# Point edits in a minibinder against ribosome-binding factor A

The target was ribosome-binding factor A from Rickettsiales.

Target sequence: MTYQYKKPPTNRQLKVSELIKQEMAMIFAKGEIFLPELEKIPVTVTDVKISADLKISTIFINPLDDKIDKDLIKALNILAPEYRKKISNRINLKFSPQIRFQIDKFIDEKINIEKLFDKVNAN

Starting binder sequence: SREREFEDAVRRYDELEAATDGSEPSPERERLAQEVFDAAVRLGQDYMERGQPREARDSLARALRKLRQ

A model of the two together, with the target as the first chain:
């Protein structure tokens, strides 16, 4: 089925992931180390998941445009050490998880399903 | 250098855009925009390794803006 064991996240994982989500959302809203030339393109943090050993934090980003999503994620991952530094300073973590970015595929599927329901209801 | 590669890619893109006056997107325009971004990735990685994150950010931002056109 899946080749990995799924365990529910611990309370510590949930607490740390929520703190990172809040701080990352604030960093994006302020545009501090994000790409200010693209101010009119809202980048939204939709979820944060942290590994069980708390070493890797995955930041999920709302899909924007198939044309640039892949390249935007690549650019964000190049800049990930700067985001890691800012989060570490704000949350005062003794250990700072590595940061990586991904497109939130789940949100994309949810949006398409909602559009389909809108079509059916309009009939 | 990585800087030279990047600026050369930007020049090729800007020359095409000027010649077409910002008309409809084309496969060539998209291709040149991708070359700018690919060069920006290589340059940005080099800047990050040299401890120059602001320069990495600026190069990547210029490239992403062109892809959005």
């Amino acid at each position: 089925m899946t080749y990995q064991y799924k365990k529910p996240p611990t309370n510590r994982q949930l607490k740390v992931s929520e703190l990172i989500k809040q701080e990352m959302a604030m960093i994006f809203a302020k545009g501090e180390i994000f790409l200010p030339e693209l101010e009119k393109i809202p980048v939204t943090v939709t979820d944060v998941k942290i590994s069980a050993d708390l070493k890797i934090s995955t930041i999920f980003i709302n899909p924007l445009d198939d044309k640039i999503d892949k390249d935007l994620i690549k650019a964000l991952n190049i800049l990930a050490p700067e985001y890691r530094k800012k989060i570490s300073n704000r949350i005062n973590l003794k250990f700072s998880p590595q940061i990586r970015f991904q497109i939130d595929k789940f949100i994309d599927e949810k949006i398409n399903i909602e559009k389909l329901f809108d079509k059916v209801n309009a009939n | 250098s990585r800087e030279r590669e990047f600026e050369d890619a930007v020049r090729r893109y800007d020359e095409l855009e000027a010649a077409t006056d910002g008309s409809e997107p084309s496969p060539e325009r998209e291709r040149l925009a991708q070359e700018v971004f690919d060069a920006a990735v290589r340059l940005g990685q080099d800047y990050m390794e040299r401890g120059q994150p602001r320069e990495a950010r600026d190069s990547l931002a210029r490239a992403l803006r062109k892809l959005r056109q």

All structures and effects on binding below are a model's predictions, not measurements.

## 1. Leu64Lys

The starting design served as the first template, the best binder so far. Leu64Lys replaced a helix 3 leucine that lay against target Asp71 and Leu72. Predicted affinity declined from that of the template. The mutant could not be placed reliably on the target, perhaps because a charged side chain was a poor neighbour for target Leu72.

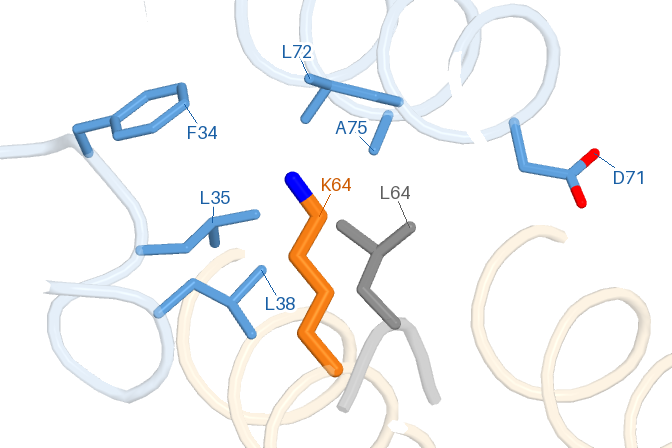
Leu64Lys laid onto the template pose, with the old side chain gray, the new one orange and target residues, including Asp71 and Leu72, blue. Dashes in these pictures mark polar contacts in a single prediction; the text follows the consensus of the predictions, so the two can differ.

## 2. Leu60Phe

Binder Leu60, in helix 3, contacted a nonpolar helical patch formed by target Ala75, Ile78 and Leu79. When Leu60Phe was applied, predicted binding went down. No dependable complex emerged. Phenylalanine is also hydrophobic, so its larger, rigid ring was the likely difficulty.

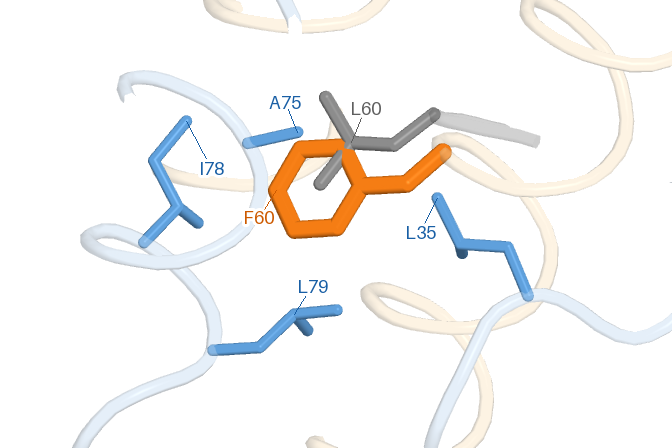
Leu60Phe laid onto the template pose, near target Leu35, Ala75, Ile78 and Leu79.

## 3. Pro53Lys

Pro53Lys changed a proline at the start of binder helix 3 that rested on target Glu82. Modelled binding worsened. Although lysine could in principle pair with glutamate, the mutant's position was uncertain. Proline's rigidity may have helped set the start of the helix.

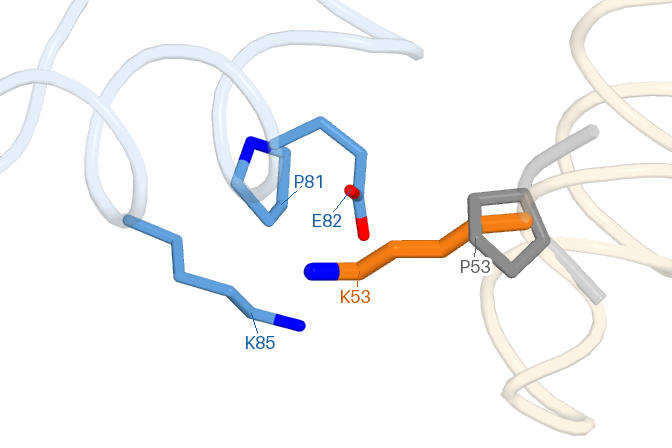
Pro53Lys laid onto the template pose, near target Pro81, Glu82 and Lys85.

## 4. Ala56Val

Ala56Val was tried at a helix 3 site that grazed target Leu79. Binding dropped, according to the model. The mutant had no well-defined docking position. Valine's branched side chain may have crowded the site, and it also favors helices less than alanine does.

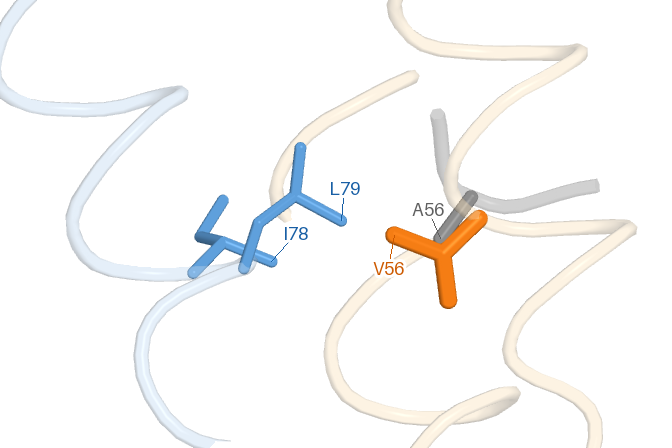
Ala56Val beside target Ile78 and Leu79.

## 5. Met48Lys

Binder Met48, in helix 2, lay against target Leu79 and Pro81. Predicted binding after Met48Lys deteriorated. The model could not settle on a bound arrangement. Lysine is similarly long and flexible, so the likely cost was its charge beside nonpolar residues.

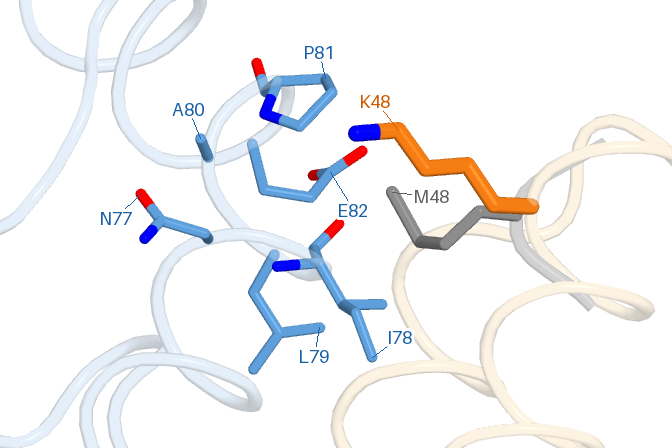
Met48Lys laid onto the template pose, near target Ile78, Leu79, Pro81 and Glu82.

## 6. Glu30Ala

The binder was altered by Glu30Ala, at a helix 2 position that only brushed target Lys67. Its predicted grip tightened greatly, and this mutant became the template. Ala30 made no consistent contact with the target, so contacts did not explain the gain. Alanine may have stabilized the helix or eased repulsion among the binder's nearby acidic residues.

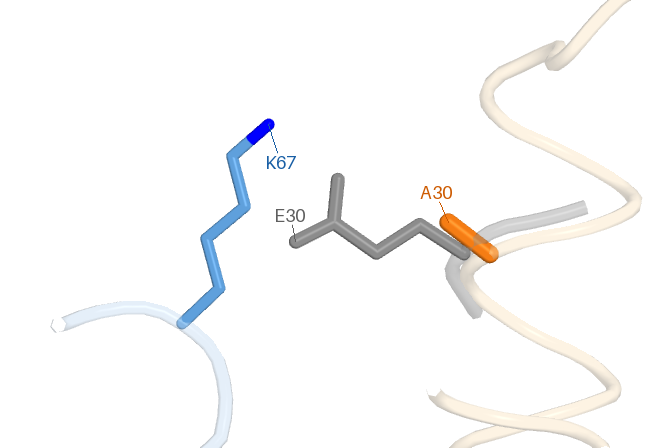
Glu30Ala near target Lys67.

## 7. Phe37Ile

Phe37Ile replaced a ring in binder helix 2 that lay against target Asp71 and Lys74. Predicted affinity fell far below that of the template. No reliable binding mode remained. The flat ring probably covered the nonpolar stem of target Lys74 in a way that the smaller, branched isoleucine could not.

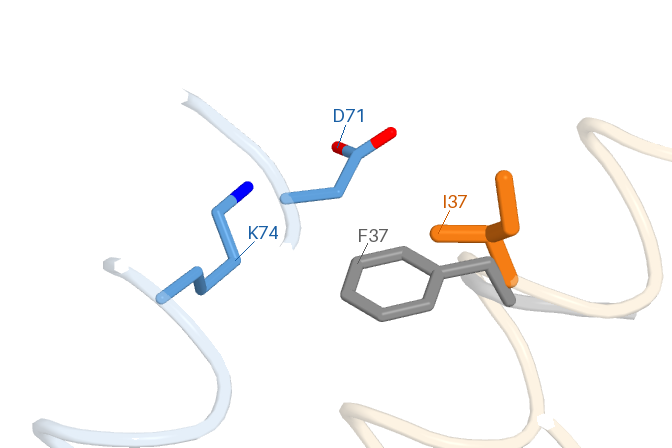
Phe37Ile laid onto the template pose, beside target Asp71 and Lys74.

## 8. Arg68Phe

Binder Arg68, at the end of helix 3, touched target Leu38 in this template. With Arg68Phe applied, computed binding went down. The ring met target Ile41 and Ile68, but binder Leu64 lost its contact with target Asp71. The new hydrophobic contacts apparently did not make up for that shift or for the lost charge.

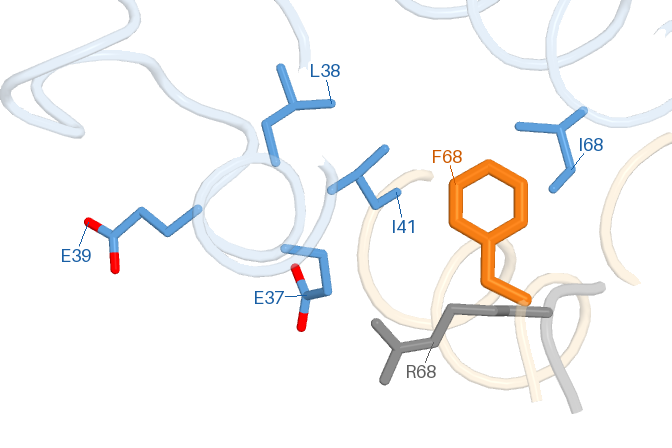
Arg68Phe among target Leu38, Ile41 and Ile68.

## 9. Phe37Arg

Phe37Arg put a positive side chain in place of the binder ring that contacted target Asp71 and Lys74. Modelled binding worsened sharply. The complex became uncertain, despite the chance of pairing with target Asp71. Together with the isoleucine result, this suggested a need for the ring's shape, and repulsion from target Lys74 may have added to the cost.

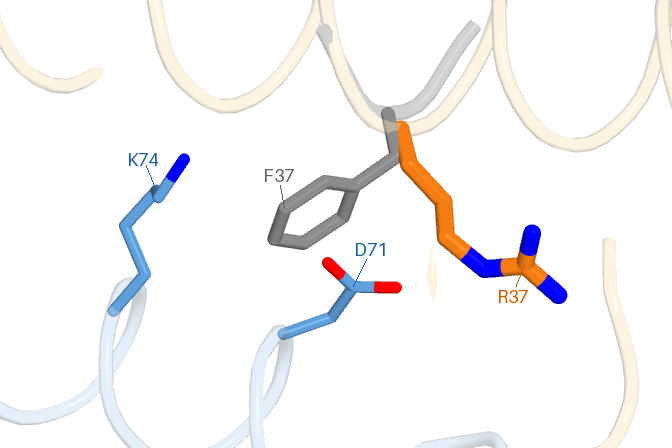
Phe37Arg laid onto the template pose, beside target Asp71 and Lys74.

## 10. Ala61Arg

Ala61Arg was tried in binder helix 3, where the alanine lightly touched target Leu35 and Glu37. Predicted binding dropped steeply. Arg61 formed a salt bridge with target Glu37, while binder Arg65 lost both its bridge and its packing with that residue. The edit thus exchanged one ion pair for another, and probably forced a bulky group into a tight space.

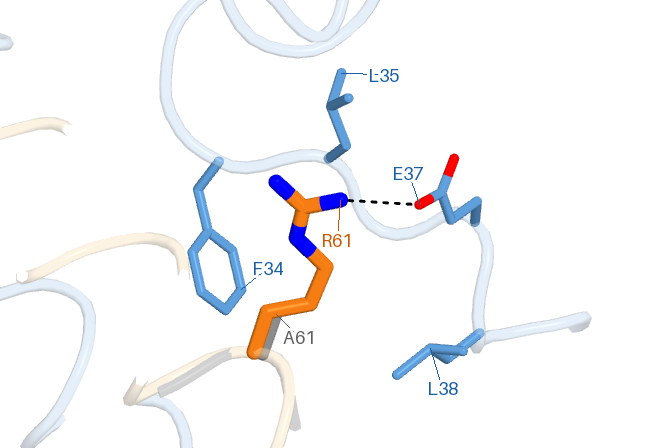
Ala61Arg near target Phe34, Leu35, Glu37 and Leu38.

## 11. Arg65Phe

Binder Arg65, in helix 3, lay against target Glu37 and formed a salt bridge with it. Predicted binding after Arg65Phe remained comparable, and the template was kept. Phe65 only skimmed target Glu37 and Leu38. The bridge therefore seemed dispensable, which suggested that its loss alone did not account for the Ala61Arg result.

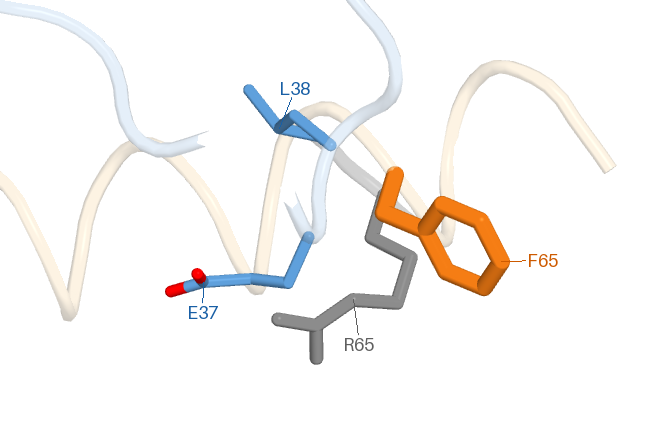
Arg65Phe beside target Glu37 and Leu38.

## 12. Leu60Ala

The binder was altered by Leu60Ala, shortening the side chain that met target Ala75, Ile78 and Leu79. Its modelled grip loosened considerably. The mutant could not be docked with any certainty. A methyl group probably left the patch uncovered. With phenylalanine also disfavored, the site appeared to need a side chain of about leucine's size.

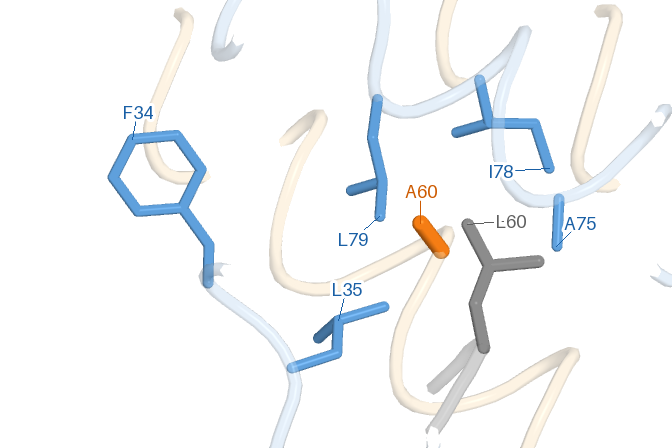
Leu60Ala near target Leu35, Ala75, Ile78 and Leu79.

## 13. Gly44Ala

Gly44Ala added a methyl group in binder helix 2, where the glycine made marginal contact with target Ile78. Predicted affinity improved, and the mutant, which also carried Glu30Ala, became the template. Contact with target Ile78 remained light. The gain may instead have come from a steadier helix, since alanine favors helical structure much more than glycine does.

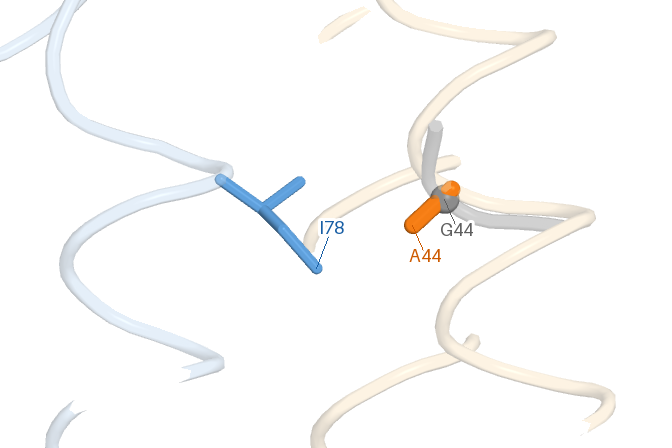
Gly44Ala beside target Ile78.

## 14. Gln45Glu

Binder Gln45, in helix 2, rested against target Ile78. When Gln45Glu was applied, expected binding went down. Glu45 kept that contact, but others shifted. Binder Arg57 gained contact with target Phe34, and binder Arg68 with target Ile68. Arg68 also lost its packing and backbone hydrogen bond with target Lys67, and its salt bridge with target Asp69. A charge beside nonpolar Ile78 may have disturbed the fit, although the link to these distant changes was unclear.

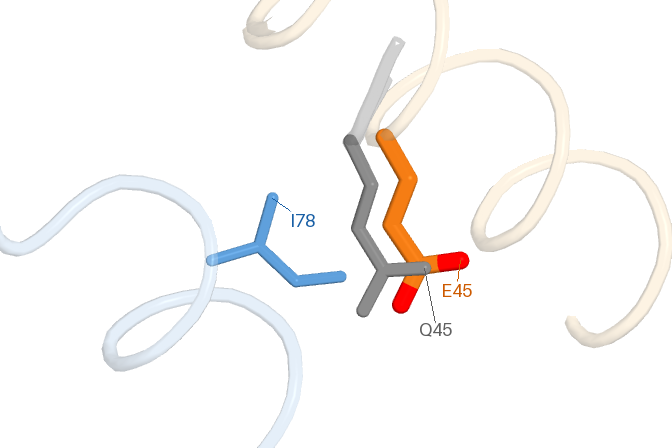
Gln45Glu beside target Ile78.

## 15. Glu17Thr

Glu17Thr changed a residue in binder helix 1 that had no persistent contact with the target. Modelled binding held, and the edit was not carried forward. Thr17 also stayed clear of the target, which probably explained the tolerance.

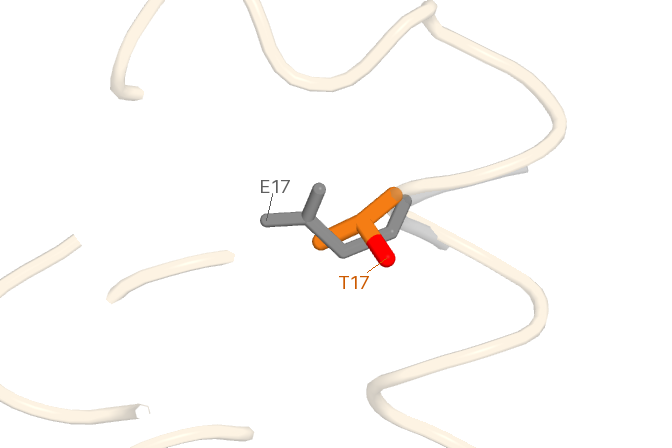
Glu17Thr, with no target residue close enough to be drawn.

## 16. Asp58Glu

Asp58Glu was tried at a helix 3 position with no stable target contact. Binding held steady in the model, and the template was unchanged. Glu58 likewise did not engage the target, and it kept the negative charge, so little was likely to change.

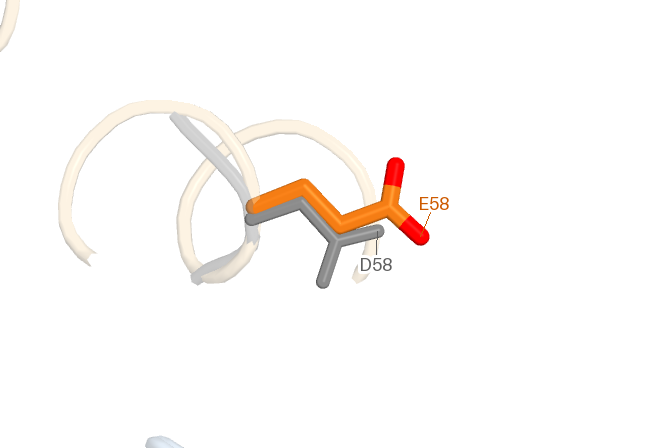
Asp58Glu, with no target residue near enough to be shown.

## 17. Phe37Ile

Phe37Ile was repeated on the template that now included Gly44Ala, where the binder's ring still contacted target Asp71 and Lys74. Predicted binding deteriorated markedly. Again the model found no trustworthy complex, suggesting that the improved template depended on the ring as well.

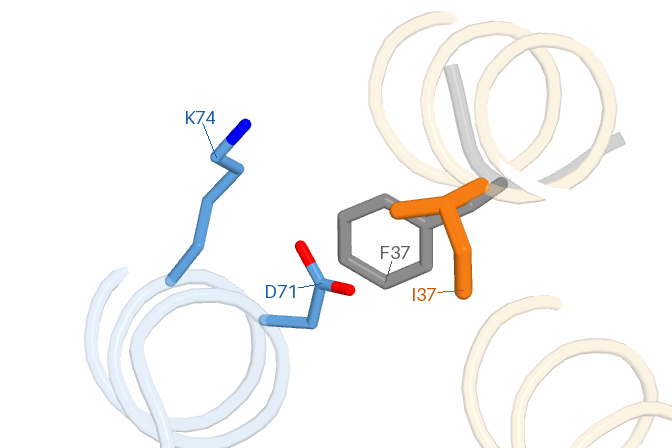
Phe37Ile beside target Asp71 and Lys74.

## 18. Leu60Lys

The binder was altered by Leu60Lys at its contact with target Ala75, Ile78 and Leu79. Its predicted grip loosened greatly. The bound position became unreliable, probably because burying a charge against this patch was costly. Taken with the phenylalanine and alanine mutants, this pointed to a need for both nonpolar character and a close fit.

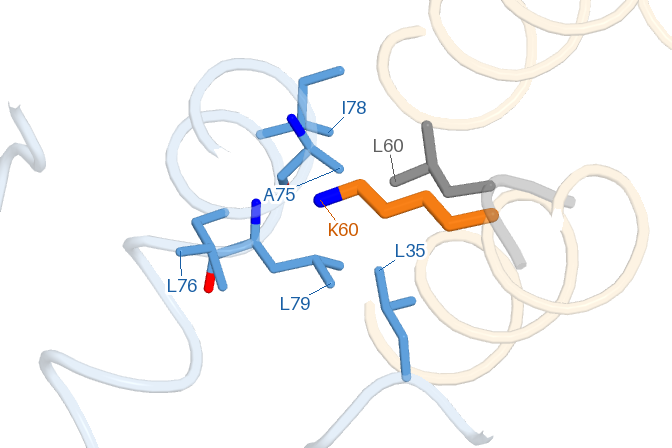
Leu60Lys laid onto the template pose, near target Ala75, Ile78 and Leu79.

## Final design and target preferences

The best design carried Glu30Ala and Gly44Ala. It was predicted to bind far better than the starting design, and its interface was modelled with confidence.

Final binder sequence: SREREFEDAVRRYDELEAATDGSEPSPERARLAQEVFDAAVRLAQDYMERGQPREARDSLARALRKLRQ

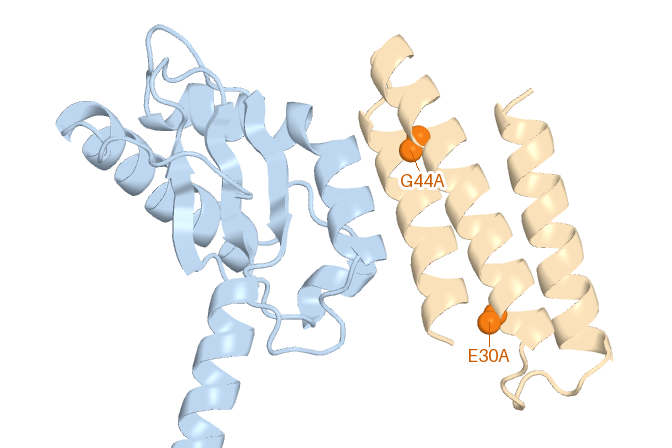
The final complex, with the target pale blue, the binder pale orange and the side chains changed from the start as orange spheres.

The predictions favored a largely nonpolar face on binder helices 2 and 3, set against the target's helical surface from Asp71 to Glu82. They preferred leucine at binder position 60, over target Ala75, Ile78 and Leu79, and the phenylalanine ring at position 37, against target Asp71 and Lys74. Binder Met48, Pro53 and Leu64 each fared better than lysine, and neutral Gln45 fared better than glutamate beside target Ile78. Binder Val41, Arg57 and Leu67 also contacted the target but were not varied.

At the edges, the predictions favored alanine at binder positions 30, 44, 56 and 61. Arginine was preferred to phenylalanine at position 68, where it engaged target Lys67 and Asp69 in the final design, whereas position 65 accepted either. The models argued against adding charge to the nonpolar face, changing the size or shape of Phe37 or Leu60, and enlarging Ala56 or Ala61, even for a salt bridge.